Designing a minibinder against CheW

The target is CheW from Leeia, an adaptor protein of bacterial chemotaxis. The binding site is a largely hydrophobic surface of strands, loops and a short helical stretch.

Target sequence: MAKRISLREFQERVSQRLQSATSGQAGLSRLGVRIGDQHCLLELTQVSEVVSVPPILEVPLTREWFRGVSNIRGTLYSVTDLSHFLFRTPTGSLPGNRLLLLQSRLIDNAALMVSQIIGLRQPNQLEAVSMAQDDSKPWLGEQFRDSQGVHWQMLHIDQLVRQPEFLQINRYQ

The starting binder is a helical protein of 83 residues: GAEEVIKEIEEAIKNKDYSTAIQLFNDAIEDYELTDEQAKKLAEIYPELMKRLTRFQQMQLGKAFAQGTESAKKVLNFLRKMQ

The two are predicted to dock like this:
């Protein structure tokens, strides 16, 4: 099993790629993550930063998938448990969990909890798979298979954060 | 006193000044020693205020409970009983 790079080294690589993408020099790299048991691909340019999970402060009378808020270097971020939101399965408390801080152009002050960071994936590492379209779930994009046979689901964060169910953290009743 | 702050919270809500309502609500929990009746009143206000707030304002309103003051615990206790 290959040794994993440190969180700091990974964050530096992601930051460098995001900076290159902003300048127009980016490749088409995607961020591979695990959300529950599902391997997902994210547009790298939609994530501003990847951090370890800091203390999370619960907010009373919010949805069960809404973990609460966290102060990250003086800025308050919402924290959504993606596995709980998408699949109704809470993310376990594991050292591999990470927060994806989202670009402010998509949504202000929002972080997504994922179960594991897998790493950057290049387009030439992925083969598109034929799939049925589901217009009711625009945040679920194209599917891919890698050379090891792993199935990957593209997740459109820009569509996800526009969903009323995502935005309404208040627990009705 | 805390009674005055609670009245100010209610007035801010009536005037749809939610930024002020949030700040005063958090101040009440952080800075005052609440009686049970005052804590119960804040617990009654909290869900009604939450319904009217944007996502970001809802995030701000809940922050004060993290301080763990005795007043915050009283309000939280009443909130849990109101389910």
């Amino acid at each position: 099993m290959a040794k994993r790079i440190s969180l700091r080294e990974f964050q530096e690589r992601v930051s460098q790629r995001l900076q290159s993408a902003t300048s127009g020099q980016a490749g088409l790299s995607r961020l591979g993550v695990r959300i529950g048991d599902q391997h997902c691909l994210l547009e790298l340019t939609q994530v501003s930063e990847v951090v370890s999970v800091p203390p999370i402060l619960e907010v009373p009378l919010t949805r069960e998938w809404f973990r609460g808020v966290s102060n990250i270097r003086g800025t308050l971020y919402s924290v959504t448990d993606l596995s709980h939101f998408l699949f109704r399965t809470p993310t376990g408390s594991l050292p591999g969990n990470r927060l994806l801080l989202l670009q402010s152009r998509l949504i202000d002050n929002a972080a997504l909890m994922v179960s594991q960071i897998i790493g950057l994936r290049q387009p030439n590492q992925l083969e598109a798979v034929s799939m049925a379209q589901d217009d009711s779930k625009p945040w679920l994009g194209e599917q891919f298979r890698d050379s090891q046979g792993v199935h990957w689901q593209m997740l459109h964060i820009d569509q996800l954060v526009r969903q009323p169910e995502f935005l309404q953290i208040n627990r009705y009743q | 006193g805390a009674e005055e702050v609670i009245k100010e919270i209610e007035e801010a809500i009536k005037n749809k000044d939610y930024s002020t309502a949030i700040q005063l609500f958090n101040d009440a929990i952080e800075d005052y020693e609440l009686t049970d009746e005052q804590a119960k009143k804040l617990a009654e206000i909290y869900p009604e205020l939450m319904k009217r707030l944007t996502r970001f304002q809802q995030m701000q309103l809940g922050k004060a409970f993290a301080q763990g003051t005795e007043s915050a615990k009283k309000v939280l206790n009443f909130l849990r009983k109101m389910q």

All structures and binding effects described here are computed, and none is measured. Each design applies swaps to the template, the best binder so far, and is compared with it. Swaps always name binder positions.

Q: What do P47V, G62A and A66M do to recognition of the target? Pro47 rests on the target's Leu61, Gly62 grazes its Glu58 and Val59, and Ala66 meets its Leu57.

A: Predicted recognition improves, and this design becomes the template. Val47 keeps the old contact, Ala62 packs against target Val59, and Met66 spans target Leu57, Asn71 and Leu76, though binder Phe65 leaves target Pro60. Added nonpolar surface probably suits this patch, but no single swap can take the credit.

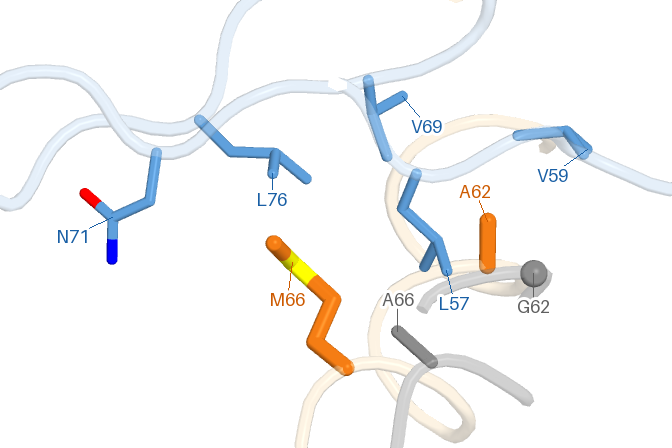
A66M and G62A near target Leu57, Val59, Asn71 and Leu76, with old side chains gray, new ones orange and target residues blue. The close-ups each come from a single predicted structure, whose polar contacts are dashed; the text goes by what most predictions agree on, which may be fewer bonds.

Q: How do M59E, F65L and L79T alter the interaction? Met59 lies across the target's Val69, Leu76, Tyr77 and Ser78, Phe65 skims its Leu57, and Leu79 sits on its Pro60.

A: The predicted interaction is greatly diminished, and no reliable bound arrangement emerges. Putting a charge and a hydroxyl at two hydrophobic contacts is a plausible cause.

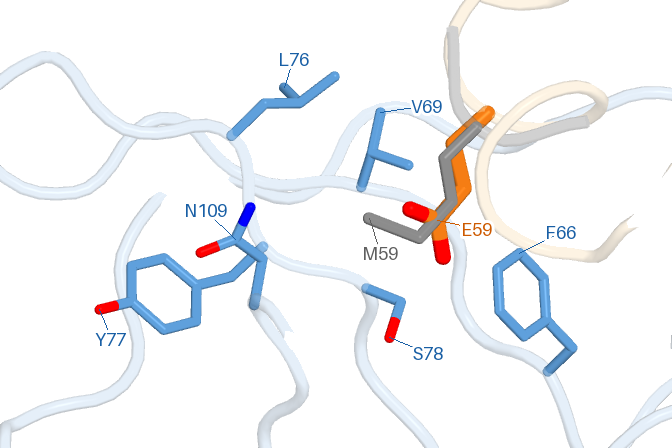
M59E with target Val69, Leu76, Tyr77 and Ser78.

Q: Do Q58H and F65V weaken the interaction? Gln58 leans on the target's Ile169, while Phe65 only brushes its Leu57.

A: Yes, the predicted weakening is large. His58 reaches target Ile169 and Asn170, and binder Met50 and Arg55 gain contacts, but Val65 makes no lasting contact and Met66 leaves target Leu76. The contacts do not explain so large a drop; perhaps β-branched valine supports the binder's helix poorly.

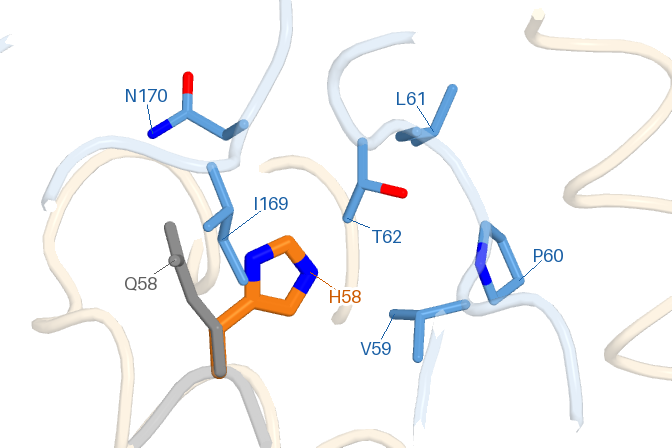
Q58H with target Ile169 and Asn170.

Q: Is binding lower or higher after Y46R, Q58R and Q83E? Tyr46 hydrogen-bonds to the backbone of the target's Pro60 and packs against that residue and Leu61. Gln58 meets target Ile169, and Gln83 target Leu61.

A: Much lower in the prediction, with no dependable placement of the binder. All three swaps bring charge to hydrophobic partners, which probably makes burial costly.

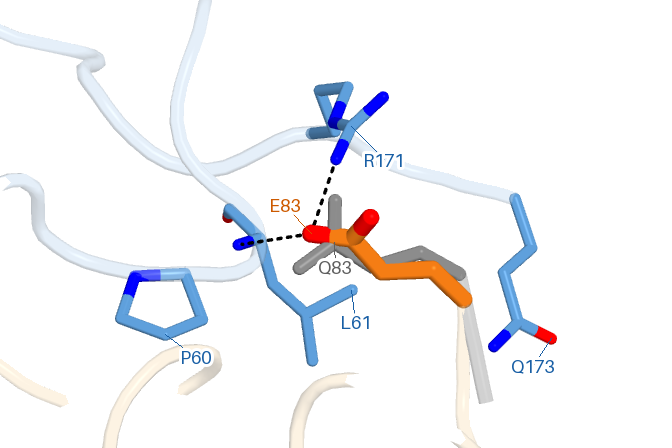
Q83E with target Pro60, Leu61 and Arg171.

Q: How do Q60N, A62P and Q83G affect recognition? Gln60 grazes the target's Leu76, Ala62 sits against its Val59, and Gln83 against its Leu61.

A: Predicted recognition suffers badly. Asn60 and Pro62 keep the old contacts, while Gly83 scarcely reaches target Leu61. Proline lacks the backbone NH that a helix needs, so it may strain the fourth helix, which carries much of the interface.

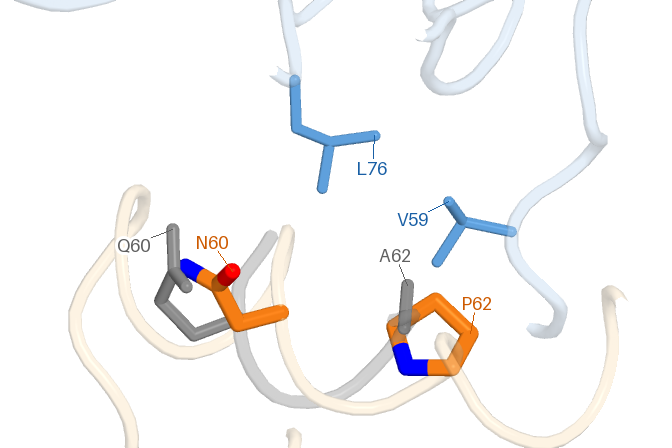
A62P and Q60N with target Val59 and Leu76.

Q: What happens to the interaction with K51D, K63E and L76P? Lys51 skims the target's Asn170 and Gln173, Lys63 lies along target Leu76, and the binder's own Leu76 covers target Pro60.

A: The modelled interaction is diminished. Asp51 still skims target Asn170, Glu63 keeps its packing, and binder Phe65 regains target Pro60, which Pro76 now hardly reaches. Lost leucine packing and a proline in the fifth helix are likely costs, though the two charge reversals may contribute.

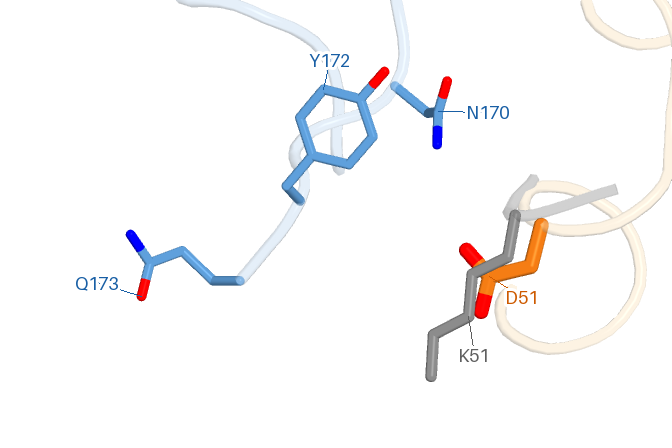
K51D with target Asn170, Tyr172 and Gln173.

Q: Do R55Q and K63R weaken the interaction? Arg55 hydrogen-bonds to the target's Ser78 and the backbone of its Phe166, and packs against Phe166 and Leu167. Lys63 rests on target Leu76.

A: Yes, they are predicted to weaken it. Gln55 keeps the backbone bond and touches target Ile169, but loses the Ser78 bond and the old packing. Arg63 finds no stable partner. Glutamine seems too short to make both of arginine's bonds at once.

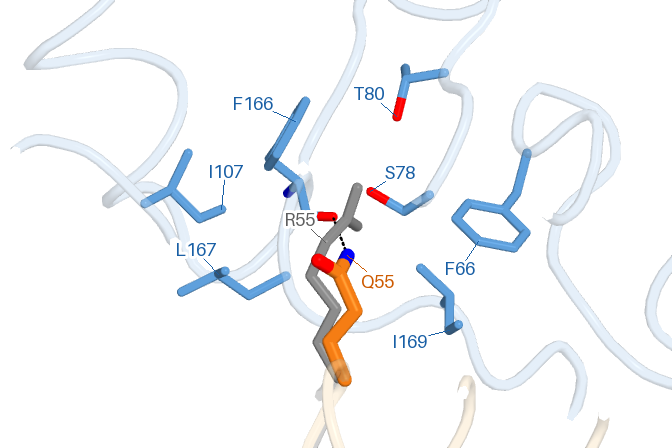
R55Q with target Ser78, Phe166, Leu167 and Ile169.

Q: Does binding fall or rise with Y46L, F65I and L76V? Tyr46 holds the target's Pro60 and Leu61, Phe65 brushes its Leu57, and binder Leu76 packs against target Pro60.

A: Predicted binding falls steeply, leaving no trustworthy bound structure. Every replacement is hydrophobic, so that property alone seems insufficient. Leucine cannot supply tyrosine's hydrogen bond, and valine has less reach than leucine.

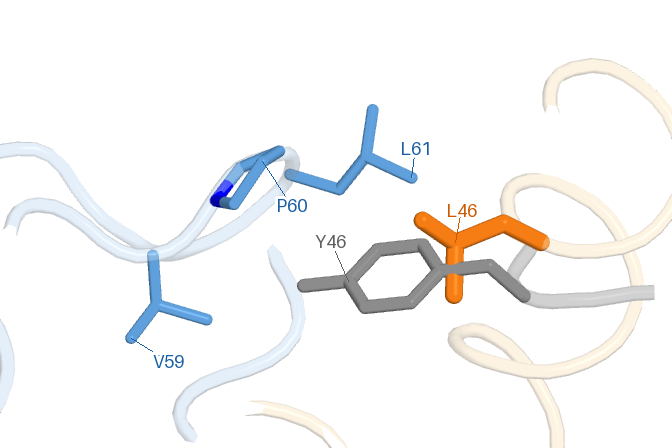
Y46L with target Val59, Pro60 and Leu61.

Q: What is the effect of M59K and Q83W on recognition? Met59 covers the target's Val69, Leu76, Tyr77 and Ser78, and Gln83 touches its Leu61.

A: Computed recognition suffers greatly. Lys59 forms a salt bridge with target Asp108 and keeps Val69 and Leu76, but gives up Tyr77 and Ser78. Trp83 adds target Arg171 and Tyr172 to its old contact. These gains probably cannot repay placing a charge in methionine's nonpolar seat.

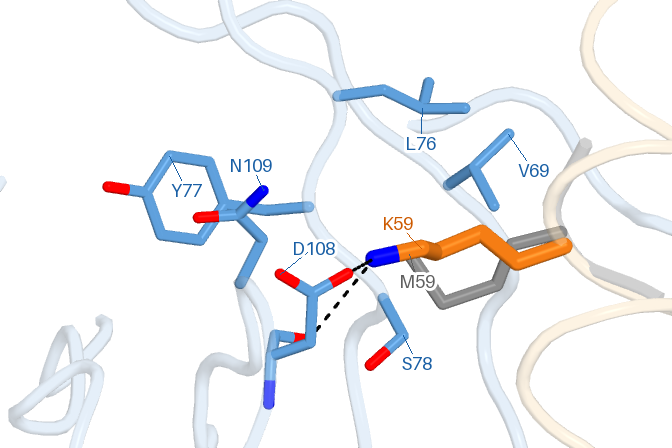
M59K with target Val69, Leu76, Tyr77, Ser78 and Asp108.

Q: How do M50Y, L76V and M82I change the interaction? Met50 lightly touches the target's Val59 through Thr62 and its Asn170. Binder Leu76 rests on target Pro60, and Met82 grazes target Gln173.

A: The predicted interaction is sharply diminished, and the binder's position is uncertain. A rigid tyrosine may crowd a space that flexible methionine fits, or the two β-branched residues may unsettle the fifth helix.

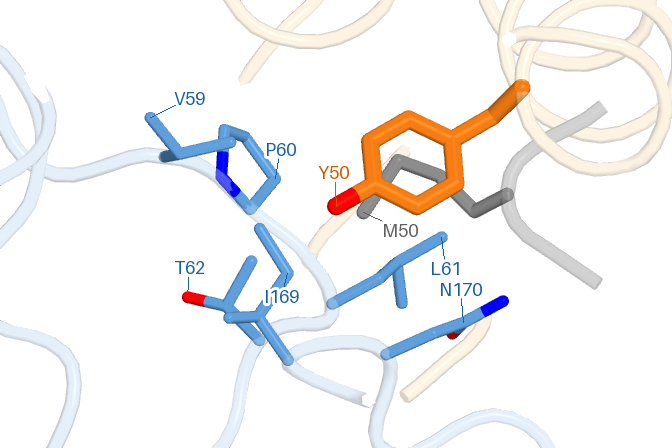
M50Y with target Val59 through Thr62 and Asn170.

Q: Is the interaction weakened by Y46V and M82N? Tyr46 bonds to the backbone of the target's Pro60 and packs against Pro60 and Leu61, while Met82 skims its Gln173.

A: Yes, severely, according to the prediction. Val46 merely grazes target Leu61, and Asn82 has no regular partner. Binder Met50, Ala62 and Met66 pick up contacts, but Arg55 loses its bond to target Phe166 and Gln83 leaves target Leu61. Without the tyrosine as an anchor, the binder appears to shift.

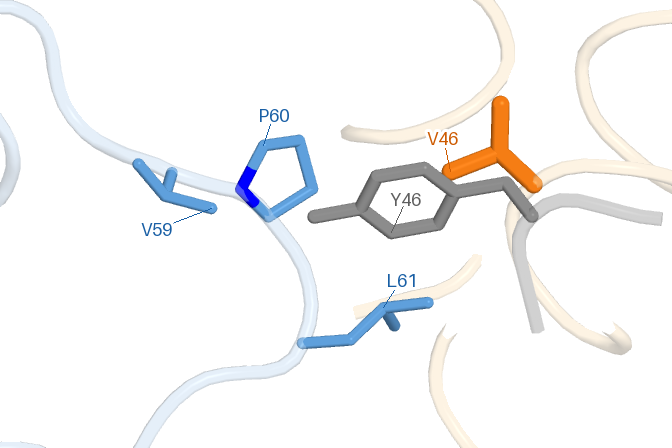
Y46V with target Val59, Pro60 and Leu61.

Q: Is binding lower or higher after K63R and L79P? Lys63 packs against the target's Leu76, and Leu79 against its Pro60.

A: Predicted binding is far lower. Arg63 only brushes target Leu76, and Pro79 meets target Leu61 instead of Pro60. K63R also appears in a milder loss with R55Q, which suggests that the helical proline does much of the damage.

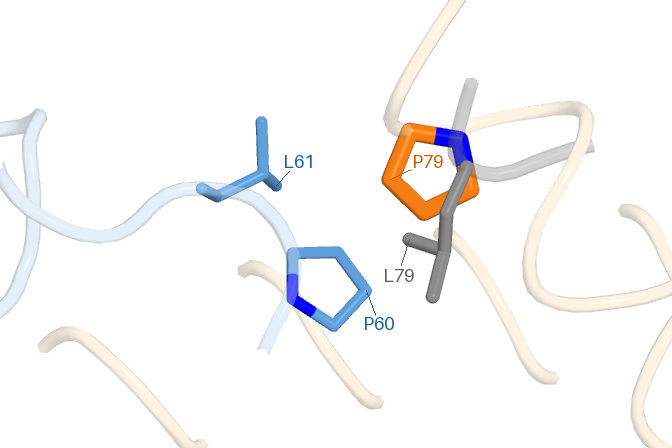
L79P with target Pro60 and Leu61.

Q: How does recognition respond to R55Q with F65I? Arg55 links the target's Ser78 and Phe166 and packs against Phe166 and Leu167, while Phe65 grazes its Leu57.

A: Modelled recognition suffers heavily. Gln55 again manages just one bond, this time to target Ser78, and touches Ile169. Ile65 reaches target Pro60 and Met50 gains a backbone bond to target Asn170, but Tyr46 loses its packing on Pro60 and Met66 leaves target Leu76. Phe65 may matter by holding other binder residues in place.

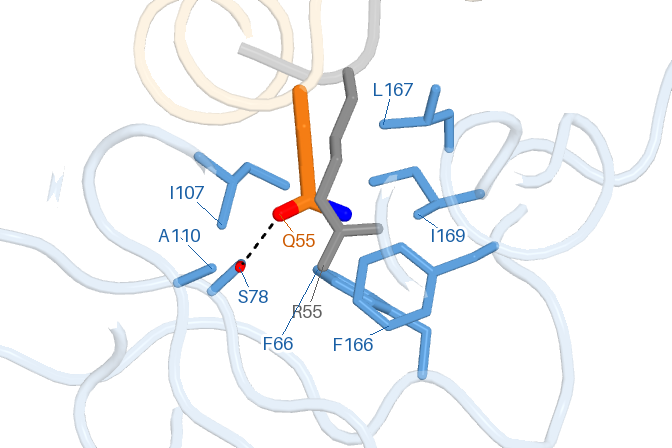
R55Q with target Ser78, Phe166, Leu167 and Ile169.

Q: How do Q58I and Q67K alter the interaction? Gln58 packs against the target's Ile169, and Gln67, in a loop, has no lasting target contact.

A: The predicted interaction is greatly enhanced, and this design becomes the template. Ile58 packs against target Ile169 and Asn170, while binder Met50 gains packing on target Leu61 and a backbone hydrogen bond to Asn170. Lys67 stays clear of the target. Histidine at 58 reaches the same two residues in a design that fares badly, so nonpolar fit may be what counts, though neither swap is tested alone.

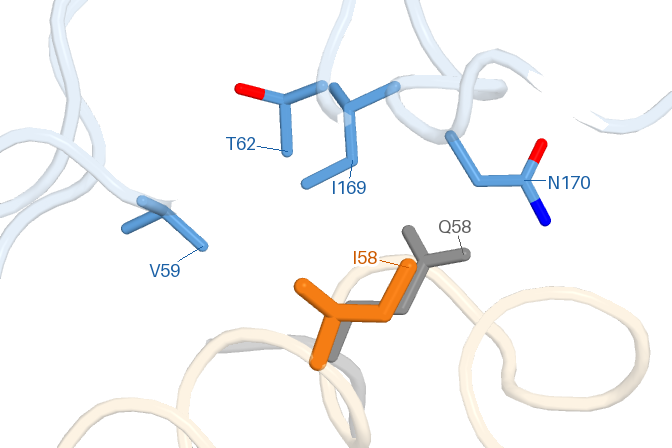
Q58I with target Val59, Thr62, Ile169 and Asn170.

Q: Do K51M and M59E weaken the interaction? In the new template, Lys51 skims the target's Asn170 and Tyr172, and Met59 covers its Leu76, Tyr77 and Ser78.

A: Yes, the computed interaction weakens. Met51 packs against target Tyr172, but Glu59 retains only Ser78. As with lysine, a charged side chain seems a poor substitute for methionine on this strand.

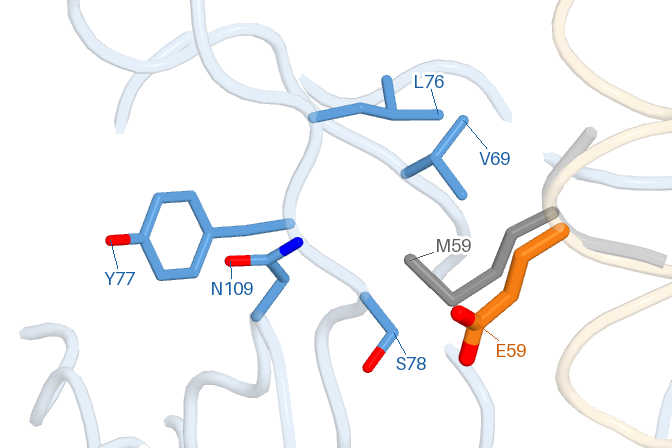
M59E with target Leu76, Tyr77 and Ser78.

The best design overall carries P47V, Q58I, G62A, A66M and Q67K. It is predicted to bind far better than the starting binder, and its interface is modelled with confidence.

Final sequence: GAEEVIKEIEEAIKNKDYSTAIQLFNDAIEDYELTDEQAKKLAEIYVELMKRLTRFQIMQLAKAFMKGTESAKKVLNFLRKMQ

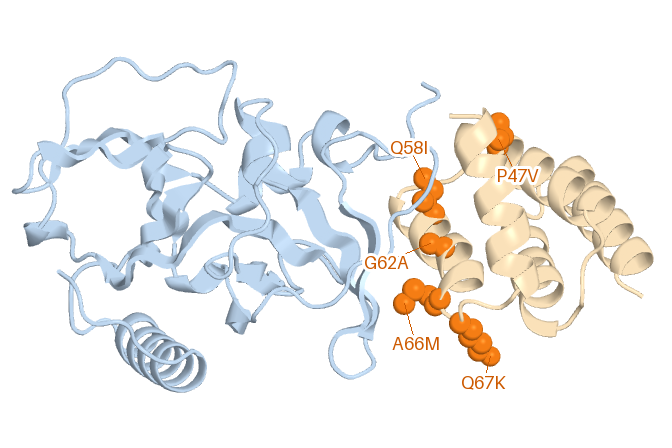
The final complex, with the target pale blue, the binder pale orange and side chains that differ from the start shown as orange spheres.

For this target, the predictions favor close nonpolar packing around a few hydrogen bonds. The target's Pro60 and Leu61 are held by binder Tyr46, whose ring packs while it bonds to the backbone, supported by Val47, Met50, Leu76, Leu79 and Gln83. Binder Arg55 supplies the reach to bond with both target Ser78 and Phe166. The favored partners elsewhere are hydrophobic: isoleucine at 58 against target Ile169, methionine at 59 across target Leu76 to Ser78, alanine at 62 against target Val59, and methionine at 66 against target Leu57 and Leu76, with the stem of Lys63 alongside.

The predictions disfavor charge at binder position 59, replacing Tyr46 or Arg55, shortening the leucines at 76 and 79, and prolines within the fourth and fifth helices. They also favor keeping Phe65, despite its slight contact with the target. Because the swaps always come in groups, each of these preferences is an inference.